The target is a transcriptional regulator from Bacillota, or possibly one domain of it.

Target sequence: MTTTNQGFEIIQDIMKLRWIPEILMTISMGYSNYSDILNHIEGLSHTELNRKLALLTEKKAIIKESDHIRSGYILTDFGSDLEHIFKHFLDIAEKYEPLLAK

The site centres on helical residues Tyr34, Ser35, Leu38, Asn39, His46 and Thr47 and the loop from Ile41 to Ser45, with Lys64 and Ser71 alongside. The binder is a nanobody, numbered sequentially rather than by an antibody scheme.

Starting binder: QVQLAETGGGLVQPGGARTLSCAASESITKFVALGWYRQAPGKPRELVAEIKDNGREVYGDSLKGRFTISRDNAANTVNLQMNNLAPEDTALYYCNAVLVSGDELYDYWGQGTQVTVSS

Computed backbone of the complex, before any changes:
């Protein structure tokens, strides 16, 4: 069964949430522990970060590694693919900003 | 473990101001975030203000810039200045401190202090 609608819906449900692009990109940059992620993203509260990390973990976009010297989050293959999609969205928005602004 | 004690609540006239203070039983410099939340009867708890360990501040959208969070590391307190209070600000105000230790995240909450703005 080809499920283009189902594929979009799964991705949209994650991507439509506030802070998801920023969190994925921050983890991709190497900010892996809770305090580093929280401090890197201006305007992000503890409550929002905690909720979003739980969601991303449930959706298998991130995992928490407990066997490192420091506790930290890393992107799964799925999370990395989501992050690449966000970066492409930003590239398109920047490229076409003169047209889209007017 | 970590004890948080709020003070400064009470009855306030509309348009008035009030400072809430939260004293911690351990050094507040160990927390990644310190904040104030509030809950009115029948409503969910909502963020009022948070100050991160890097000094950056986050405020709840409903507060329209009337509230200011600050911390005093020497006094070991986190404070909330509230200005131009209105009846909709009536709520139980809670202090929150967030500790990250190893791979665990701990939320600590005070008992709350009631702020009542008279109609």

All structures here are computed, so every effect on binding is a prediction, not a measurement. Each variant is compared with the template, the best design so far. Substitutions are always in the binder, and the residues they contact are the target's.

## Positions 32 and 33

What follows from isoleucine in place of Val32 and glycine in place of Ala33? In CDR1, Val32 rests against target Ser35, while Ala33 grazes Leu38 and His46.

Result: Predicted affinity is much lower, and no reliable pose emerges. Glycine may loosen the loop, though its effect is not isolated.

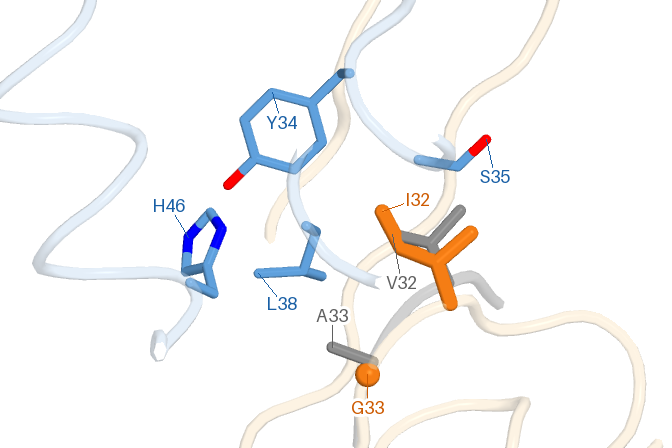
Isoleucine for Val32 and glycine for Ala33 near target Tyr34, Ser35, Leu38 and His46, with old side chains gray, new ones orange and target residues blue. Each close-up shows one of several predicted models, with close polar atoms joined by dashes; the discussion ignores those that don't recur across predictions.

## Positions 102 and 107

How does CDR3 take histidine in place of Gly102 and valine in place of Asp107? Gly102 brushes target Ser71; Asp107 lies against His46 and hydrogen-bonds to it.

Result: The pair is predicted to impair binding, leaving the pose uncertain. Valine's side chain cannot hydrogen-bond, which may contribute.

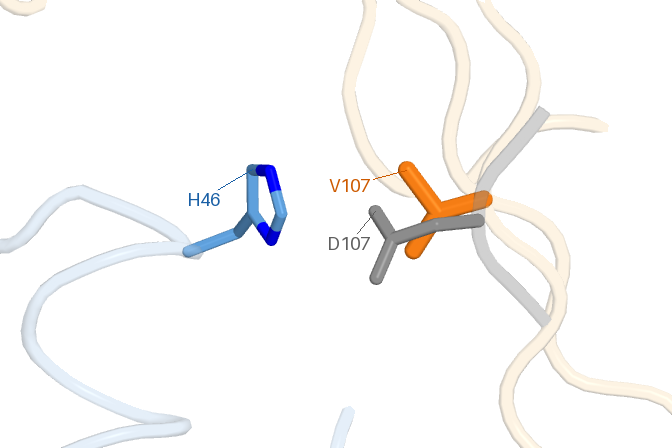
Valine for Asp107 beside target His46.

## Positions 50 and 98

What about histidine in place of Glu50 and glutamine in place of Val98? Both old residues touch target His46. Glu50, in CDR2, also hydrogen-bonds to its backbone and contacts Ser45.

Result: The predicted effect is strongly negative, with no dependable pose. Changing two neighbours of His46 probably spoils the fit around it.

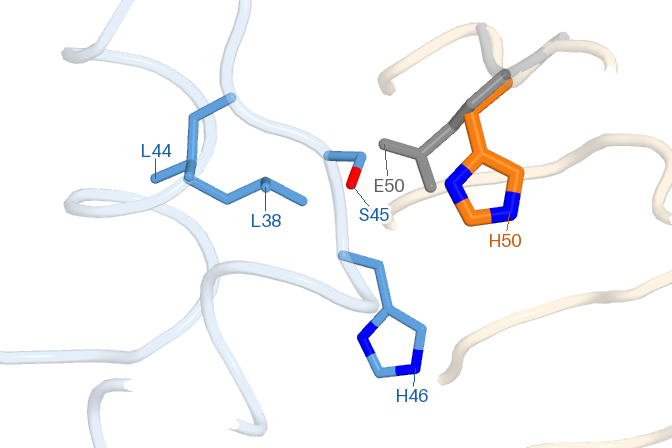
Histidine for Glu50, overlaid on the template's pose, near target Ser45 and His46.

## Positions 98 and 103

How does methionine in place of Val98 fare with serine in place of Asp103? Val98 meets target His46; Asp103 touches Ser71 and bonds to Lys64 through its own backbone.

Result: This variant is far less likely to bind, by the model, and cannot be placed reliably. Methionine may be too long for valine's space.

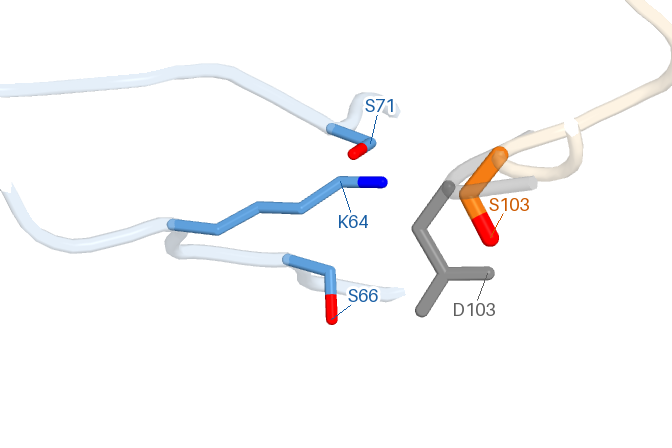
Serine for Asp103 near target Lys64, Ser66 and Ser71.

## Positions 58 and 107

What comes of phenylalanine in place of Val58 and glutamate in place of Asp107? Val58 sits against target Gly43, and Asp107 bonds to His46.

Result: Predicted affinity is lower and the pose unresolved. Both side chains grow, so crowding is a possible cause.

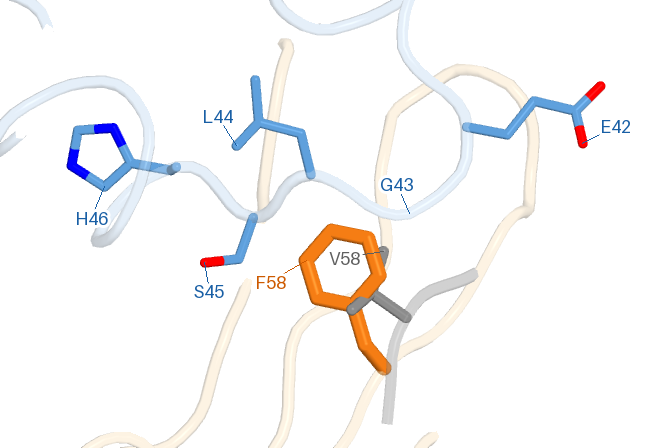
Phenylalanine for Val58 beside target Glu42 to His46.

## Positions 103 and 107

What happens with tyrosine in place of Asp103 and asparagine in place of Asp107? The first aspartate contacts target Lys64 and Ser71, the second His46.

Result: The predicted effect is negative, without a trustworthy pose. Either the lost charges or tyrosine's bulk could be responsible.

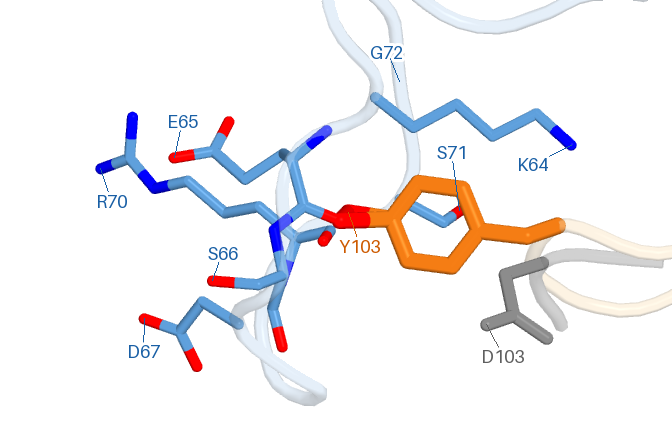
Tyrosine for Asp103 near target Lys64, Ser66 and Ser71.

## Positions 32 and 102

What of glycine in place of Val32 and alanine in place of Gly102? Val32 leans on target Ser35, while Gly102 scarcely reaches Ser71.

Result: The variant is less likely to bind, by the model, and its placement is uncertain. Glycine presumably gives up useful packing against the helix.

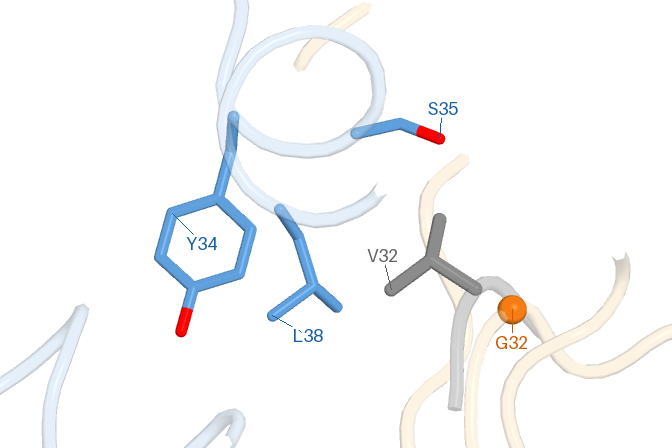
Glycine for Val32 near target Tyr34, Ser35 and Leu38.

## Positions 50 and 53

How does CDR2 respond to asparagine in place of Glu50 and glutamate in place of Asp53? The old residues hydrogen-bond to the target's His46 backbone and Asn39, respectively.

Result: These substitutions are predicted to impair binding severely, and no convincing pose appears. The shorter asparagine may fall short of the backbone.

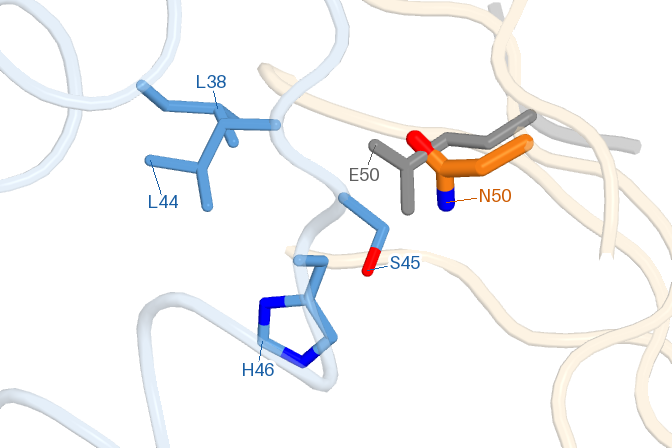
Asparagine for Glu50 near target Leu44, Ser45 and His46.

## Positions 32 and 102 again

What about isoleucine in place of Val32 and arginine in place of Gly102? Again, the old contacts are with target Ser35 and, faintly, Ser71.

Result: Predicted affinity is higher, and this variant becomes the template. Ile32 reaches both Tyr34 and Ser35, Arg102 finds no lasting partner, and binder Val100 loses Tyr34. Broader nonpolar packing may help, though neither substitution is isolated. Isoleucine's presence here also casts suspicion on Gly33 in the first variant.

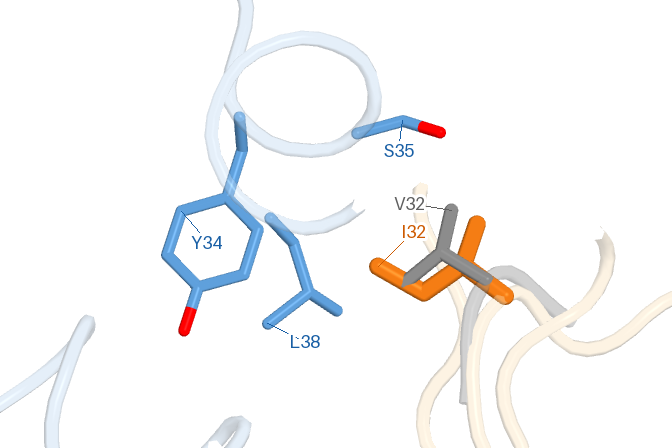
Isoleucine for Val32 near target Tyr34, Ser35 and Leu38.

## Positions 103 and 107 again

What follows from glutamate in place of Asp103 and glycine in place of Asp107? Asp103 now hydrogen-bonds to target Lys64 and the Ser71 backbone; Asp107 holds His46.

Result: Predicted affinity is far lower, with the pose in doubt. Losing the side chain that meets His46 is a plausible cause.

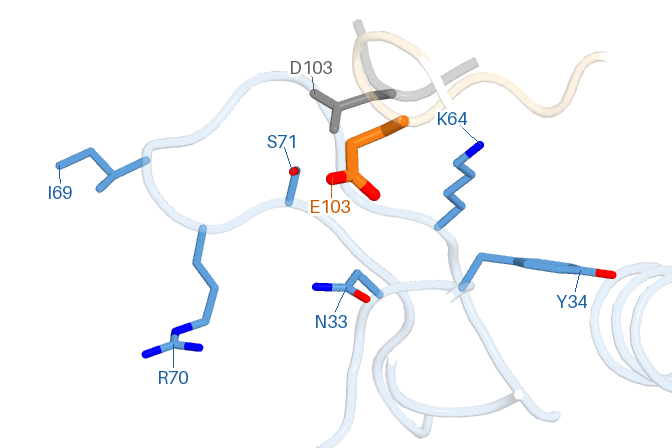
Glutamate for Asp103 near target Lys64, Arg70 and Ser71.

## Positions 54 and 98

How does serine in place of Asn54 fare with glutamine in place of Val98? Asn54 touches target Asn39 and bonds to its backbone; Val98 contacts His46.

Result: The predicted effect is heavily negative, and no pose is credible. Both variants carrying Gln98 do badly, suggesting this spot prefers a compact nonpolar residue.

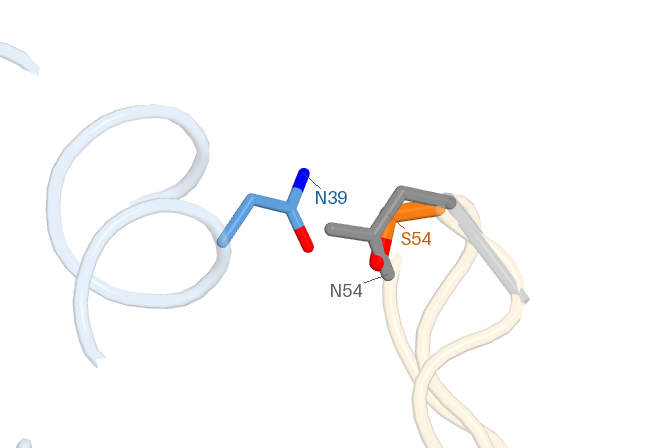
Serine for Asn54, overlaid on the template's pose, beside target Asn39.

## Positions 52 and 102

What comes of histidine in place of Lys52 and glycine in place of Arg102? Lys52 rests on target Leu38 and hydrogen-bonds to the backbones of Leu38, Ile41 and Leu44. Arg102 has no stable partner.

Result: Predicted affinity is essentially unchanged, so the template stays. His52 still touches Leu38 but trades the backbone bonds for one to Asn39; Gly102 makes no lasting contact. Binder Arg56 gains a bond to the Asn39 backbone, and Asp103 exchanges Ser71 packing for a bond to Ser66. The new bonds may offset the losses.

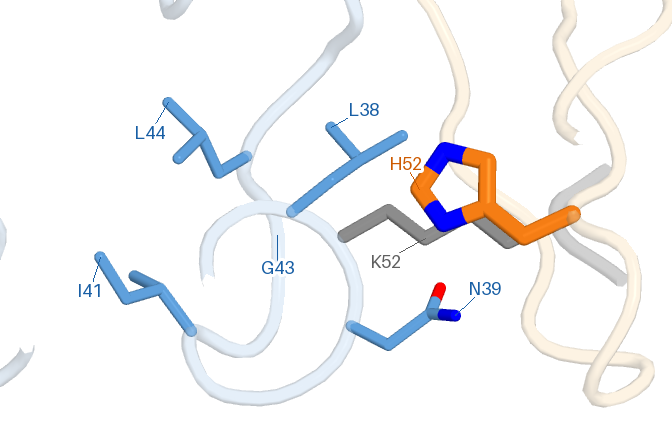
Histidine for Lys52 near target Leu38, Asn39, Ile41 and Leu44.

## Positions 53 and 100

What happens with asparagine in place of Asp53 and glutamate in place of Val100? Asp53 bonds to target Asn39, while Val100 has no consistent contact.

Result: The pair is predicted to improve binding greatly and is carried forward. Asn53 keeps the Asn39 bond, and Glu100 hydrogen-bonds to Ser35 and its backbone. Binder Val58 gains Ser45, while Leu105 loses His46. A carboxylate suits the exposed backbone NH groups at a helix's start, which may explain the gain, though Asn53 could share the credit.

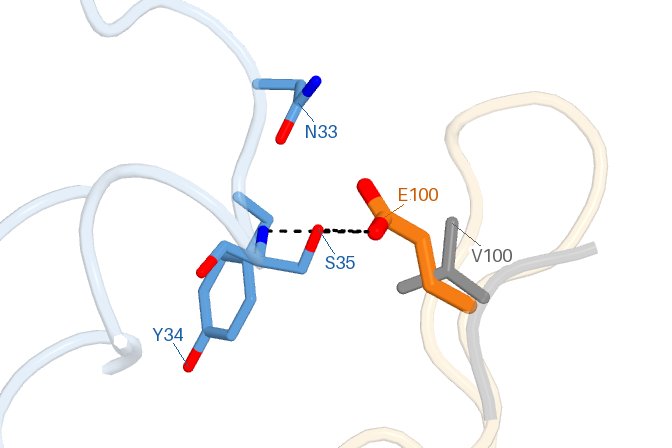
Glutamate for Val100 near target Asn33, Tyr34 and Ser35.

## Positions 58 and 107 again

What of leucine in place of Val58 and glutamine in place of Asp107? Val58 lies against target Gly43 and Ser45; Asp107 bonds to His46.

Result: The variant is much less likely to bind, by the model, and has no settled pose. Every replacement of Asp107 accompanies a loss, hinting that both length and charge matter, although none is tested alone.

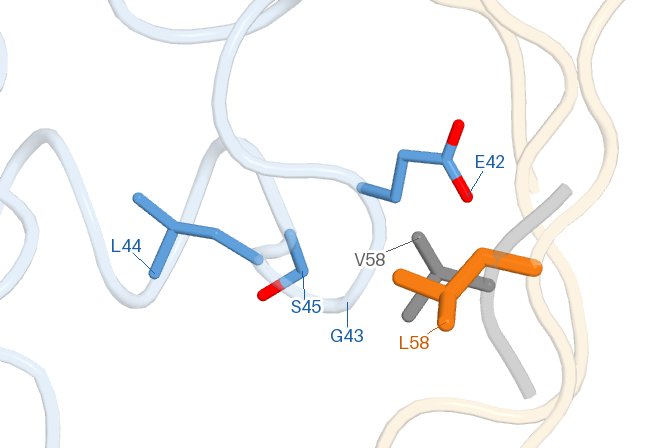
Leucine for Val58 beside target Glu42 to Ser45.

## Positions 33 and 100

What about valine in place of Ala33 and alanine in place of Glu100? Ala33 skims target Leu38, and Glu100 bonds to Ser35.

Result: The predicted effect is negative. Val33 reaches His46, but Ala100 holds nothing steadily. The lost hydrogen bonds probably outweigh the added packing.

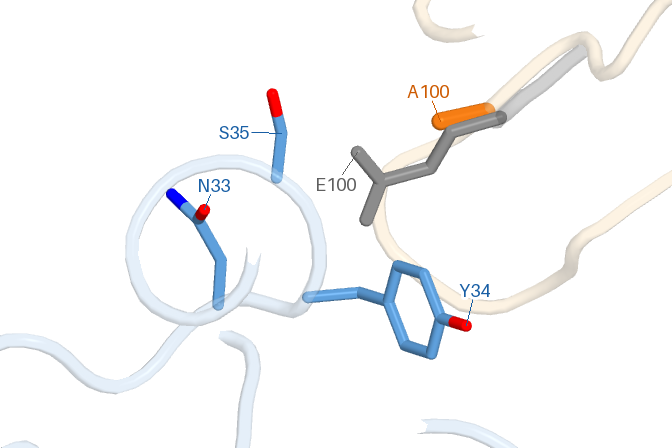
Alanine for Glu100 near target Asn33, Tyr34 and Ser35.

## Positions 52 and 53

How does valine in place of Lys52 fare with histidine in place of Asn53? Lys52 bonds to the target backbone at Leu38, Ile41 and Leu44; Asn53 bonds to Asn39.

Result: Predicted affinity is sharply lower. Val52 keeps only Leu38 packing, His53 loses Asn39, and binder Glu100 loses its bond to the Ser35 backbone. Binder Arg56 picks up Glu42 and the Leu38 and Leu44 backbones, apparently too little compensation. Unlike histidine, valine at 52 offers no side-chain hydrogen bond.

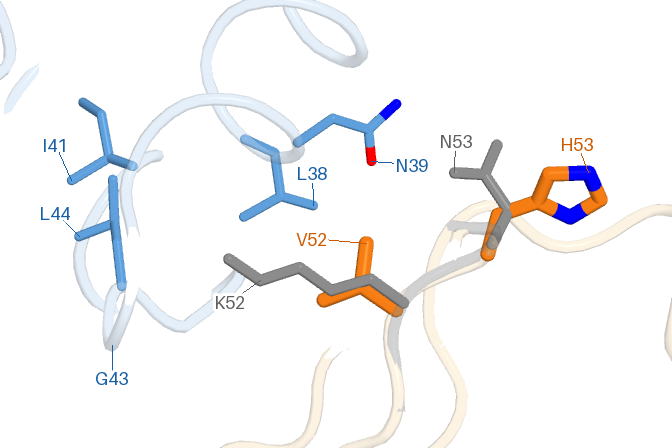
Valine for Lys52 and histidine for Asn53 near target Leu38, Asn39, Ile41 and Leu44.

## Positions 50 and 58

What follows from valine in place of Glu50 and tryptophan in place of Val58? Both touch target Ser45; Glu50 also bonds to the His46 backbone, and Val58 meets Gly43.

Result: The substitutions are predicted to impair binding greatly, leaving no reliable pose. Valine cannot supply glutamate's bond, and tryptophan may crowd the target loop.

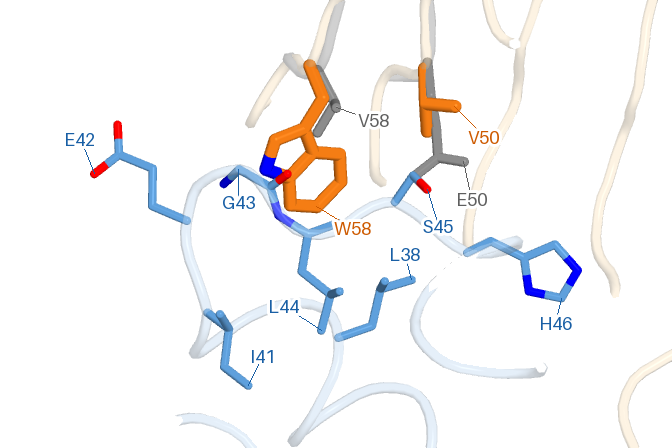
Valine for Glu50 and tryptophan for Val58, overlaid on the template's pose, near target Gly43, Ser45 and His46.

## Positions 33 and 56

What comes of valine in place of Ala33 and glutamine in place of Arg56? Ala33 lightly touches target Leu38, as Arg56 does Asn39, His40 and Glu42.

Result: This variant is more likely to bind, by the model, and becomes the template. Val33 rests on His46, while Gln56 bonds to the Asn39 backbone and lies against Glu42. Two glancing contacts become firmer, so both may contribute.

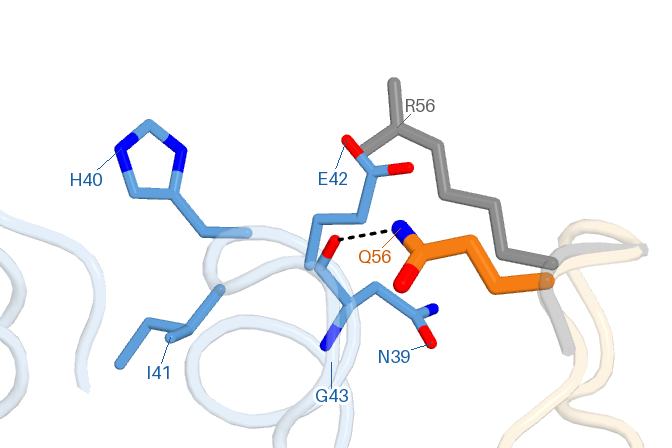
Glutamine for Arg56 beside target Asn39 to Gly43.

## Positions 56 and 100

What happens with arginine in place of Gln56 and valine in place of Glu100? Gln56 contacts target Asn39 and Glu42. Glu100 now bonds to Ser35 and the Tyr34 and Ser35 backbones, and touches Tyr34.

Result: Predicted affinity is lower. Arg56 forms a salt bridge with Glu42, but Val100 has no stable contact and binder Ile32 loses Ser35. An exposed salt bridge apparently cannot repay the lost hydrogen bonds.

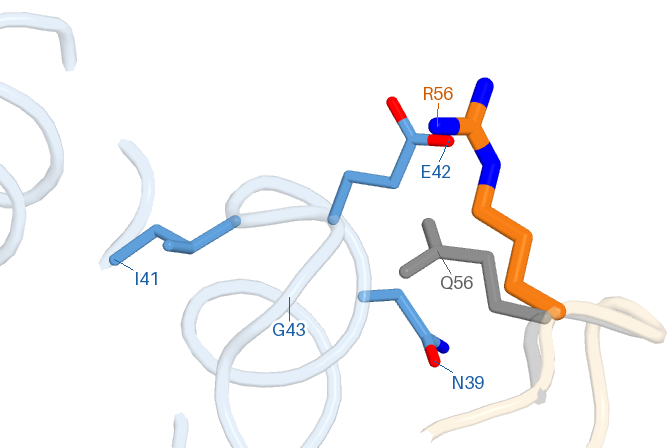
Arginine for Gln56 near target Asn39 and Glu42.

## What this target wants

The best design carries Ile32, Val33, Asn53, Gln56, Glu100 and Arg102. Its modelled interface is confident, and its predicted affinity is far higher than the starting binder's.

Final binder: QVQLAETGGGLVQPGGARTLSCAASESITKFIVLGWYRQAPGKPRELVAEIKNNGQEVYGDSLKGRFTISRDNAANTVNLQMNNLAPEDTALYYCNAVLESRDELYDYWGQGTQVTVSS

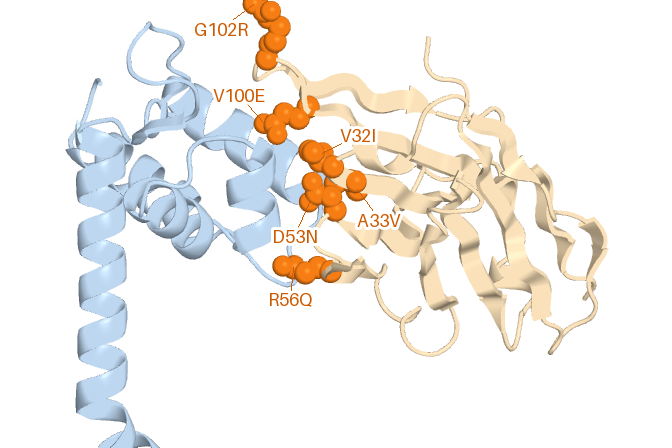
The final complex, target pale blue and binder pale orange, with side chains that differ from the start as orange spheres.

Because substitutions come in pairs, single-position preferences remain inferences. The predictions favor polar side chains that meet the target's backbone: binder Glu100 at Tyr34 and Ser35, Glu50 at His46, and Lys52 at Leu38, Ile41 and Leu44, although a variant with His52 holds level. They also favor binder amides at 53, 54 and 56 around target Asn39.

Around target His46, they favor binder Asp107 and compact valines at 33 and 98. Binder Ile32 and Leu105 cover target Tyr34, framework Tyr37 bonds to Thr47, and Asp103 holds Lys64 and Ser71.

The predictions argue against binder glycine at 32 or 33, larger residues at 58 or 98, replacing Glu50, Asp103 or Asp107, and small nonpolar side chains at 52 or 100.